Client: The target is small ribosomal subunit protein bS16 from Fibrobacterota: MPVKIRLARTGRKKIAKFRIVAADSRMTRDGRFLENIGTYDPQANPKVFEFNADRMNHWIKSGAQPTVTVKNLLKQDRFFEKMEGLEKGLTPEQLGVERKGERKRKPKPKKEKKS

The starting nanobody, numbered sequentially along its chain, is: EVQLVESGGGLVQPGGSLRLSCAASGFFFNYYAMSWVRQAPGKGLEWVATISDDGDRTYYVDSVKGRFTISRDNAKKSLYLQMNSLRAEDTAVYYCAKHYYASDYDPPNPEFDHRGQGTLVTVSS

A model of the two together, with the target as the first chain:
Amino acid sequence: MPVKIRLARTGRKKIAKFRIVAADSRMTRDGRFLENIGTYDPQANPKVFEFNADRMNHWIKSGAQPTVTVKNLLKQDRFFEKMEGLEKGLTPEQLGVERKGERKRKPKPKKEKKS
Amino acid sequence: EVQLVESGGGLVQPGGSLRLSCAASGFFFNYYAMSWVRQAPGKGLEWVATISDDGDRTYYVDSVKGRFTISRDNAKKSLYLQMNSLRAEDTAVYYCAKHYYASDYDPPNPEFDHRGQGTLVTVSS
Repeated sequence: MPVKIRLARTGRKKIAKFRIVAADSRMTRDGRFLENIGTYDPQANPKVFEFNADRMNHWIKSGAQPTVTVKNLLKQDRFFEKMEGLEKGLTPEQLGVERKGERKRKPKPKKEKKS
Repeated sequence: EVQLVESGGGLVQPGGSLRLSCAASGFFFNYYAMSWVRQAPGKGLEWVATISDDGDRTYYVDSVKGRFTISRDNAKKSLYLQMNSLRAEDTAVYYCAKHYYASDYDPPNPEFDHRGQGTLVTVSS
């Protein structure tokens, strides 16, 4: 049974606030989950995407599958790069956790379909 | 530690086929786009193909379109290049390359984070 890492609404009307949860795919019907890992609030100022990095790392390495939305948020956060650097003993400063963690220049990519 | 180990190279006649493999470990393979790059004797690195983290999008240099197919197996942490209709100009050391960032749309970058040691493909009569 795959474990999913997904967003679960906190229930407030007009406020898009979410828990980030690990859930067994069979348990999503009842709103139950295995663990609350964090919070995502896209309407906060500043925006909130905060979670226990060690627990997120644990679930991903255990085979849990983030939903597309959570995967994209993790990529924007540079979570994968940061965790790989921490495993090598780098500090957050050495990981480029600073505001512009991306080093790559922006070339003009060509977008092509899968062949 | 990041490790990329290429295999499957060899000597093949023009028109022949080879399948290259790359075994990956030490990083979140499933969340990175991956590429094949090659270096012909006496030349610089040439980007060959890129595949997105989920395998849904592939990109090829014009000279190999229709002949090469990049693929991946995320359960096995492996990257592949099926090379058909090989030509003498395909002779090169082929490298499996990890992209700098976990992004589906990063273009090829000759300064990839890591490369393997390569596997030699020789296309000769």

Consultant: All structures here are computed rather than measured, so read every effect on binding as a prediction.

Client: The first mutant carries F28K and Y101D. Binder F28, in CDR1, lies against target I60, K61, F80, M83 and E84, with a backbone hydrogen bond to E84. Binder Y101, in CDR3, rests on target R78. Is this an upgrade?

Consultant: No, a predicted downgrade, with no reliable placement on the target. Lysine probably suits the largely nonpolar patch less well than phenylalanine, though losing the ring at 101 may also matter. The start remains the parent sequence, our best so far.

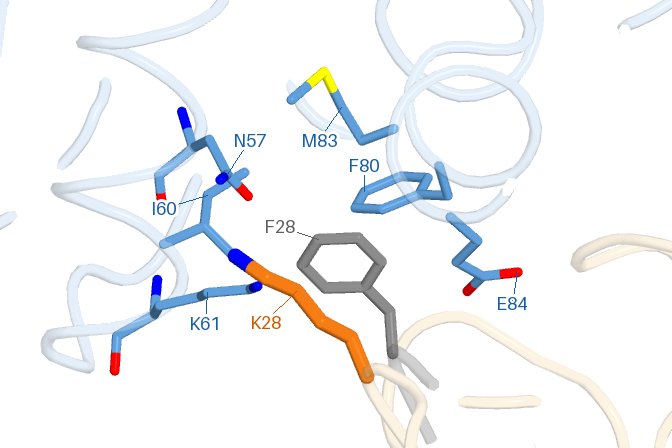
F28K near target I60, F80 and M83, with the old side chain gray, the new one orange and target residues blue. Each close-up shows one of several predicted models, with close polar atoms joined by dashes; the text follows the consensus of the predictions, so the two can differ.

Client: In CDR3, Y100 grazes target E81 and R103, while D104 forms a salt bridge with target K75. Do Y100M and D104K compromise binding relative to the parent sequence?

Consultant: Yes, they are predicted to compromise it, so neither is kept. No clear binding arrangement emerges. Reversing the charge beside target K75 could turn attraction into repulsion, but the methionine's effect can't be separated out.

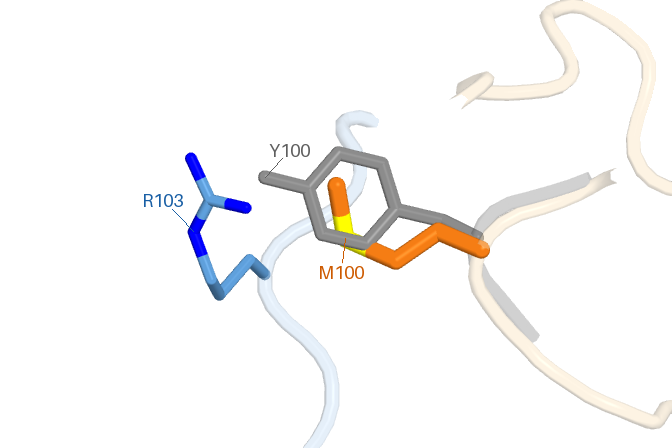
Y100M beside target R103.

Client: Neither S103 nor Y105, both in CDR3, makes lasting contact with the target. What consequence do S103Q and Y105F have for binding?

Consultant: Predicted binding becomes stronger. The binder shifts, and its Q103 meets target K75 and Q76 while F105 stays uninvolved. Binder Y32 gains contact with target E81, and D104 loses its salt bridge to target K75. Glutamine's longer reach may help, though neither mutation is tested alone. Both enter the parent sequence.

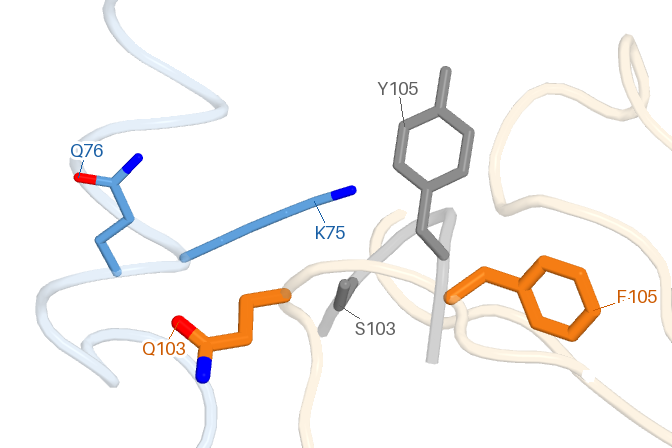
S103Q and Y105F with target K75 and Q76.

Client: D53, in CDR2, forms salt bridges with target K71 and K75. P110, in CDR3, has no steady partner. Is D53G with P110I an upgrade?

Consultant: No, a large predicted downgrade, and the binder's position becomes uncertain. Glycine removes the negative charge that complements those lysines, a plausible cause. Replacing proline could also alter the shape of CDR3.

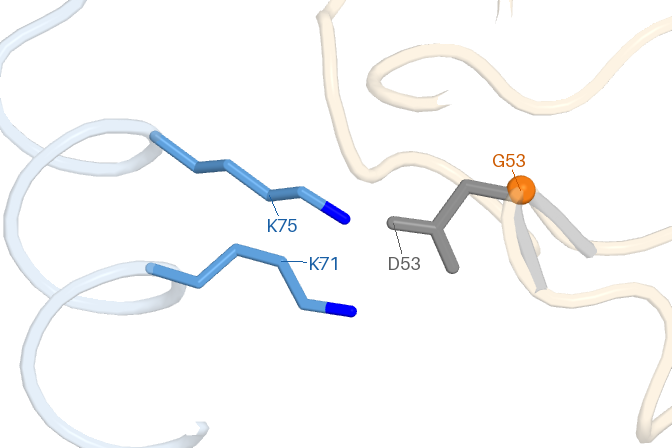
D53G with target K71 and K75.

Client: Binder Y101 leans on target R78, and N109, also in CDR3, makes no consistent contact. Do Y101W and N109E compromise binding?

Consultant: Yes, severely, according to the prediction. There is no dependable complex to inspect, so contacts can't tell us whether the larger ring, the added negative charge or their combination is responsible.

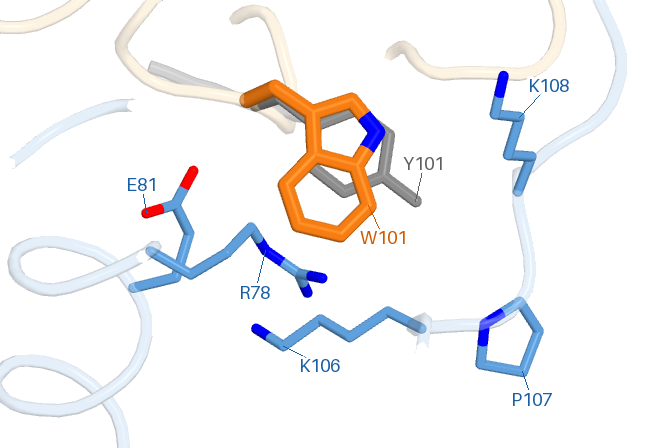
Y101W near target R78, E81 and K106.

Client: Y31, in CDR1, sits against target I60, K71 and F80. F112, in CDR3, has no regular contact. What do Y31W and F112Y do to binding?

Consultant: Modelled binding becomes much weaker, without a convincing fit. Tryptophan may be too bulky for the space tyrosine occupies, although an indirect effect from position 112 is possible.

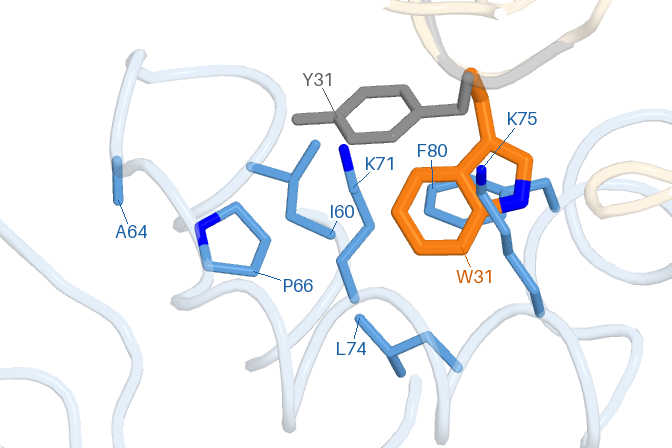
Y31W among target I60, P66, K71 and F80.

Client: Y32, in CDR1, touches target F80, E81 and E84 and hydrogen bonds to E84. Binder Y100 now rests on target P109, and Q103 on target K75 and Q76. Are Y32W, Y100K and Q103G together an upgrade?

Consultant: No, a steep computed downgrade, leaving the interface unresolved. Tryptophan lacks tyrosine's hydroxyl for bonding to glutamate, and glycine gives up the side chain at 103. Either could hurt, and the lysine's share is unknown.

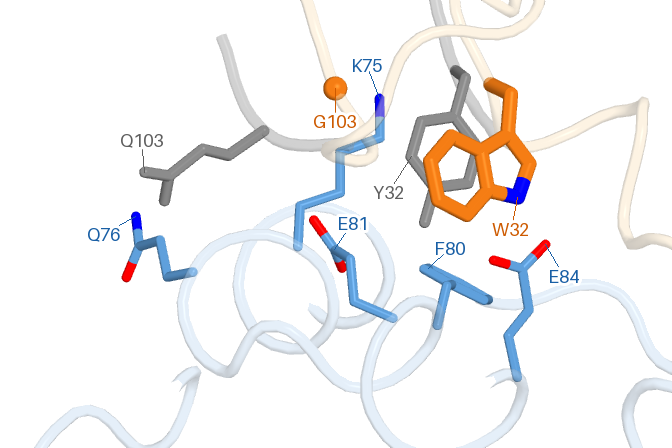
Y32W and Q103G with target K75, Q76, F80, E81 and E84.

Client: Take Y31F and Y100S, replacing the binder tyrosine against target I60, K71 and F80 and the one against target P109. Do they compromise binding?

Consultant: Yes, they are expected to compromise it badly, and no trustworthy placement results. Phenylalanine removes only a hydroxyl, so that group may matter at 31, but serine at 100 could equally be responsible.

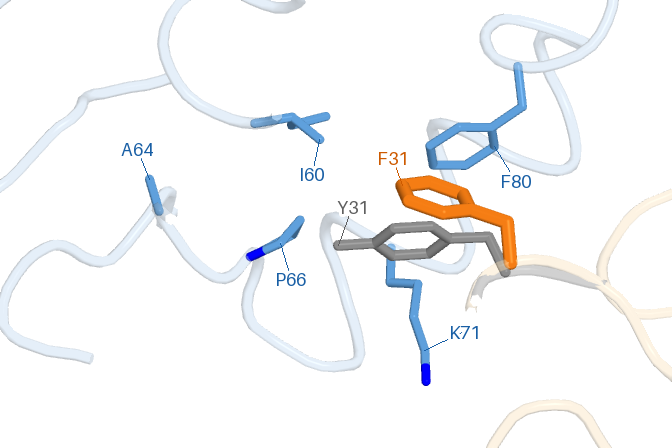
Y31F near target I60, P66, K71 and F80.

Client: F27, in CDR1, lies against target E84, and binder Y100 against target P109. What consequence do F27Y and Y100K have?

Consultant: Binding is predicted to strengthen, and both join the parent sequence. The binder repositions, with Y27 still on target E84 and K100 just brushing target E81. Lysine may suit that acidic neighborhood, but these contacts don't really explain the gain. It does suggest that Y100K alone wasn't the trouble when it accompanied Y32W and Q103G.

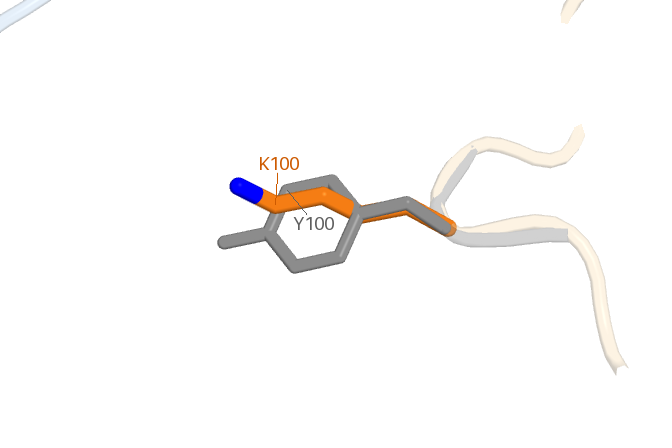
Y100K, with no target residue near enough to be drawn.

Client: Binder F28 still nestles among target I60, K61, F80, M83 and E84, while Q103 now touches target Q76. Is F28V with Q103E an upgrade?

Consultant: No, a major downgrade in the prediction, with no well-defined complex. Valine is hydrophobic but probably too short to cover the surface that phenylalanine does. The glutamate may contribute too.

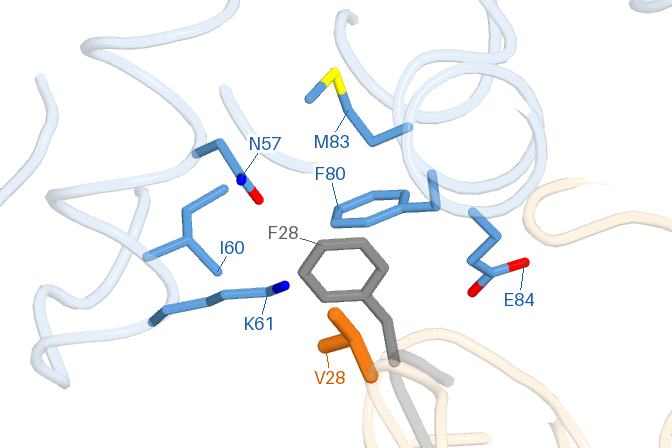
F28V with target I60, K61, F80, M83 and E84.

Client: In CDR3, Y101 contacts target R78, Q103 contacts target Q76, and F112 has no stable partner. Do Y101W, Q103D and F112L compromise binding?

Consultant: No, they are a predicted improvement, and this mutant becomes the parent sequence. In a shifted arrangement, W101 spreads across target R78, E81 and V97. Binder D103 lies against target K75 and forms a salt bridge with R78, while L112 stays unengaged. A broader ring and a complementary charge plausibly both help, though neither is isolated. The earlier loss with Y101W may therefore reflect N109E or the different surrounding sequence.

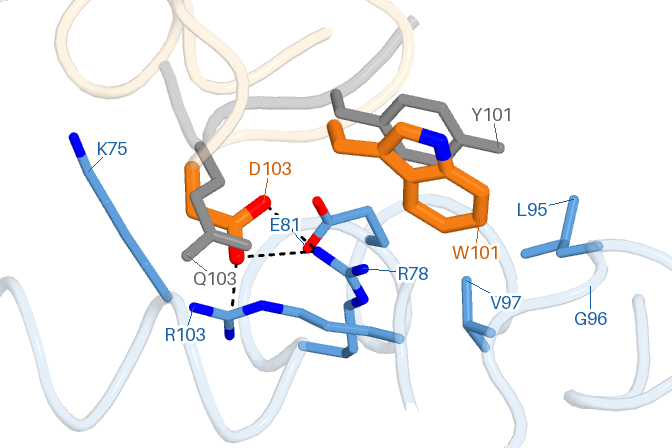
Q103D and Y101W with target K75, R78, E81 and V97.

Client: Binder D53 pairs with target K71 and K75, K100 skims target E81, and W101 covers target R78, E81 and V97. How do D53Q, K100Y and W101K affect binding?

Consultant: Computed binding becomes far weaker, and the binder can't be placed reliably. Glutamine cannot form aspartate's salt bridges, and lysine at 101 would bring positive charge toward target R78. Both are plausible costs, mixed with any effect of restoring tyrosine at 100.

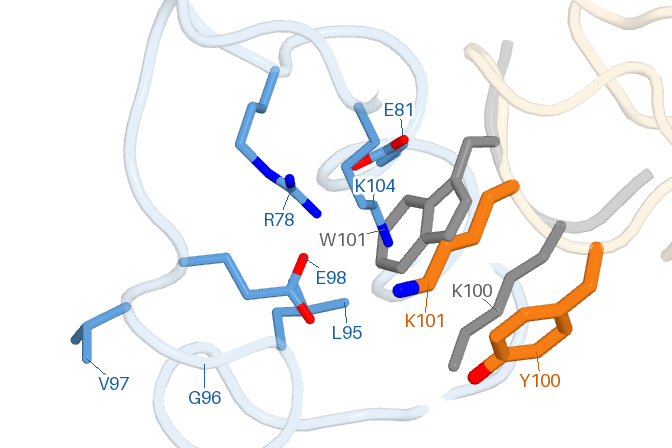
W101K and K100Y near target R78, E81 and V97.

Client: Binder Y32 touches target F80 and E81 and hydrogen bonds to E84. Binder W101 and D103 both engage target R78, with D103 also against K75. Are Y32R, W101L and D103G an upgrade?

Consultant: No, they are predicted to be a big downgrade. Binder R32 forms a salt bridge with target E84 but lacks the ring's packing. L101 keeps target R78 and E81 but misses V97, and G103 only grazes target K75. The binder moves, and its Y31 and A102 lose their backbone hydrogen bonds to K75. The new charge pair apparently can't repay those combined losses.

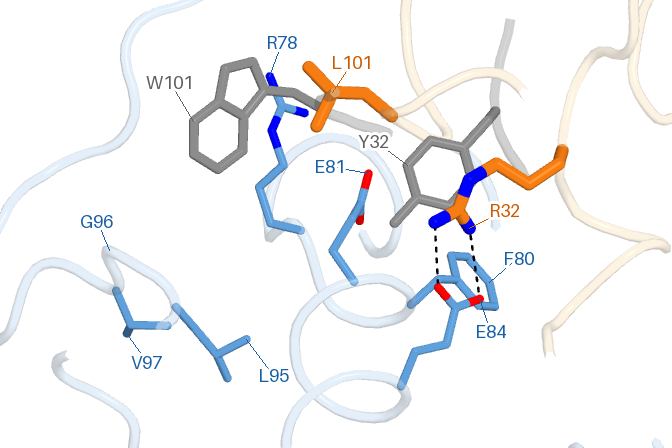
W101L and Y32R with target R78, F80, E81, E84 and V97.

Client: Binder F28 occupies the patch around target I60, F80 and M83. R57, in CDR2, sits near the similarly charged target K108, and binder F105 lightly touches target P109. Do F28H, R57W and F105V compromise binding?

Consultant: Yes, heavily in the model, which offers no credible bound arrangement. Histidine's smaller, more polar ring may suit that patch poorly. That fits the losses with lysine and valine at 28, although each came with other mutations.

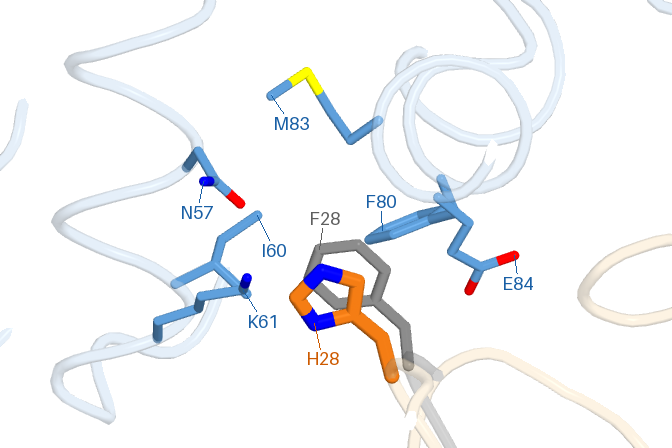
F28H among target I60, K61, F80 and M83.

Client: D56, in CDR2, has no persistent contact. Binder W101 lies across target R78, E81 and V97, and binder P107, in CDR3, meets target P109. What consequence do D56Y, W101D and P107M have?

Consultant: Predicted binding becomes much weaker. Binder Y56 finds no partner, and M107 just reaches the target's own P107. Binder D101 forms a salt bridge with target R78 but sits close to negatively charged E81. With opposite charges side by side, this part of the target probably suits a broad neutral ring better than either charge. Losing the proline may add to the cost.

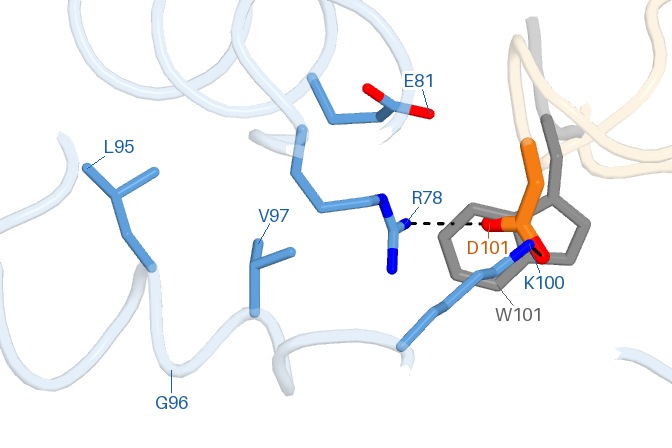
W101D near target R78, E81 and V97.

Client: Binder R57 is near target K108, while D103 touches target K75 and pairs with R78. Is R57K with D103T an upgrade?

Consultant: No, more of a predicted sidegrade, so the parent sequence stays. Binder K57 has no steady contact, while T103 keeps target K75 and hydrogen bonds to R78. The binder shifts, losing W101's contact with target V97 and the backbone bonds from Y31 and A102 to target K75. A neutral polar residue may suffice at 103, or reduced repulsion at 57 may offset a loss.

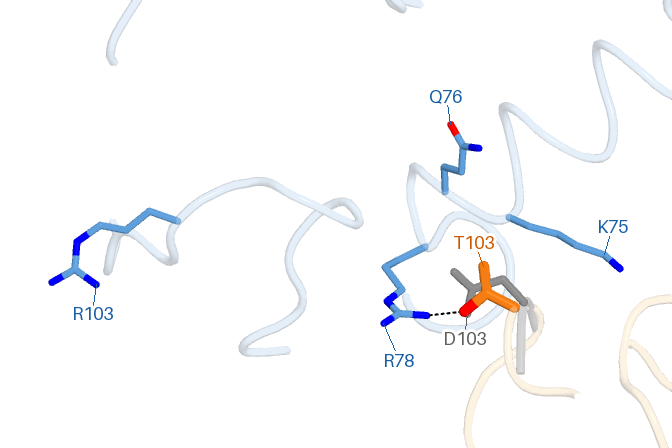
D103T with target K75, Q76 and R78.

Client: Binder W101 spans target R78, E81 and V97. Its neighbor A102 touches target K75 and makes backbone hydrogen bonds to K75 and E81. Further along CDR3, D106 forms a salt bridge with target K106. Do W101P, A102L and D106S compromise binding?

Consultant: Yes, the predicted loss is large. Binder P101 retains only target E81, L102 touches target K75 without the backbone bonds, and S106 loses its partner. As the binder moves, Y31 loses its bond to target K75, D103 its packing there, and Y32 its contact with target E81. Proline and the bulkier leucine may distort a closely fitted stretch of loop.

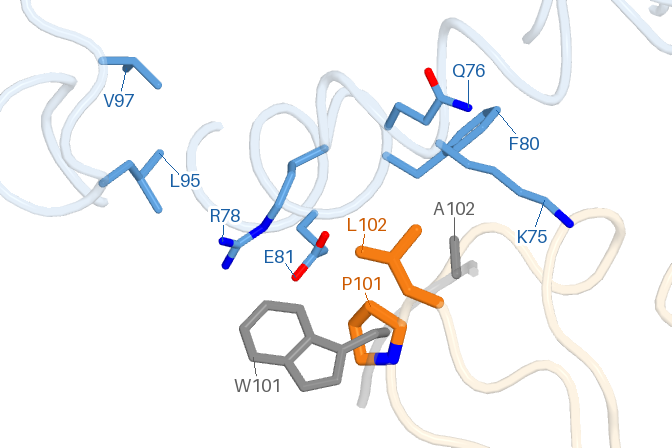
W101P and A102L with target K75, R78, E81 and V97.

Client: Binder Y31 rests on target I60, P66, K71 and F80, with a backbone hydrogen bond to K75, and binder D106 pairs with target K106. What do Y31K and D106E do to binding?

Consultant: Binding is expected to become far weaker, with no clear docking position. Lysine removes an aromatic surface and adds positive charge near target K71 and K75. That seems a likelier cause than lengthening the acid at 106, but the two aren't separated.

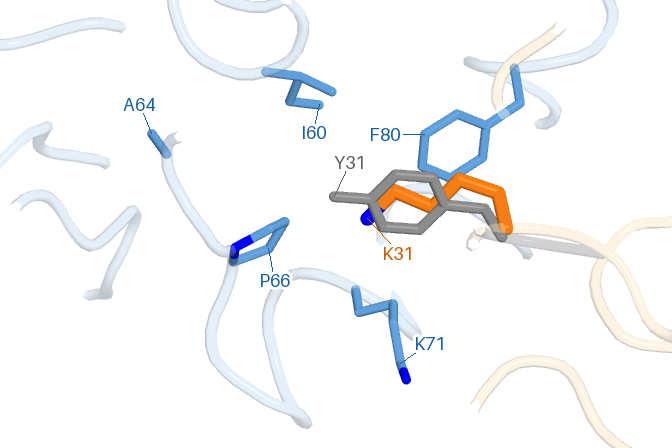
Y31K near target I60, P66, K71 and F80.

Client: Binder Y27 touches target E84, Y32 hydrogen bonds to that glutamate while lying against target F80 and E81, and R57 sits near target K108. Are Y27F, Y32W and R57K an upgrade?

Consultant: No, a substantial predicted downgrade. Binder F27 still touches target E84, and K57 has no lasting contact. W32 keeps target F80 and E81 but loses E84, and binder F28 loses its packing and backbone bond there too. Binder K98 gains a salt bridge to E84, apparently not enough. Disrupted hydrogen bonding around that glutamate is a reasonable explanation, consistent with the other Y32W mutant.

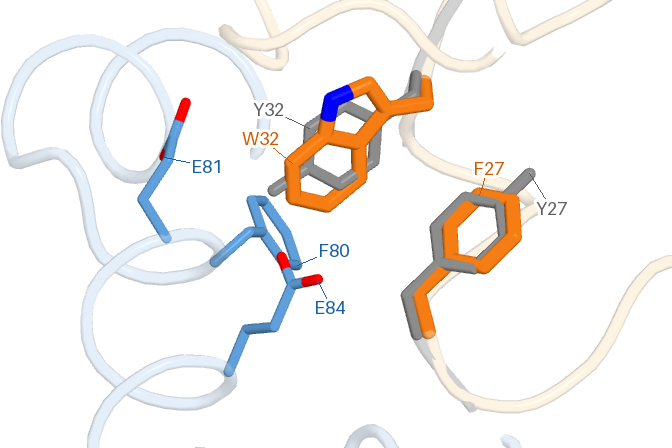
Y32W and Y27F with target F80, E81 and E84.

Client: Which sequence comes out best overall?

Consultant: The mutant that adds Y101W, Q103D and F112L: EVQLVESGGGLVQPGGSLRLSCAASGYFFNYYAMSWVRQAPGKGLEWVATISDDGDRTYYVDSVKGRFTISRDNAKKSLYLQMNSLRAEDTAVYYCAKHKWADDFDPPNPELDHRGQGTLVTVSS

It differs from the start by F27Y, Y100K, Y101W, S103D, Y105F and F112L. Its predicted binding is far better, and its interface is modelled with confidence.

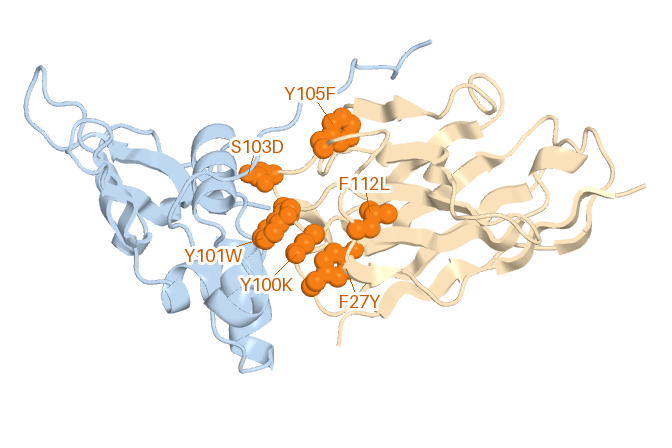
The whole final complex, with the target pale blue, the binder pale orange and side chains that differ from the start as orange spheres.

Client: So what does this target want from a binder?

Consultant: The predictions favor an aromatic CDR1: F28 on the patch around target I60, F80 and M83, Y31 against target I60, P66, K71 and F80, and Y32 hydrogen bonding to target E84. In CDR2, they favor an acid at 53 facing target K71 and K75.

In CDR3, they favor a broad ring at 101 across target R78, E81 and V97, and a small residue at 102 whose backbone can bond to target K75 and E81. Position 103 suits aspartate, or perhaps threonine, facing target R78. Binder D106 and P107 add contacts with target K106 and P109.

Because every mutant combines mutations, these preferences are inferences. With that caution, the predictions argue against smaller or charged residues at 28, replacing the tyrosines at 31 and 32 even with other aromatics, neutralizing 53, glycine at 103, and giving up the ring at 101. A new salt bridge does not appear to make up for lost aromatic packing and hydrogen bonds.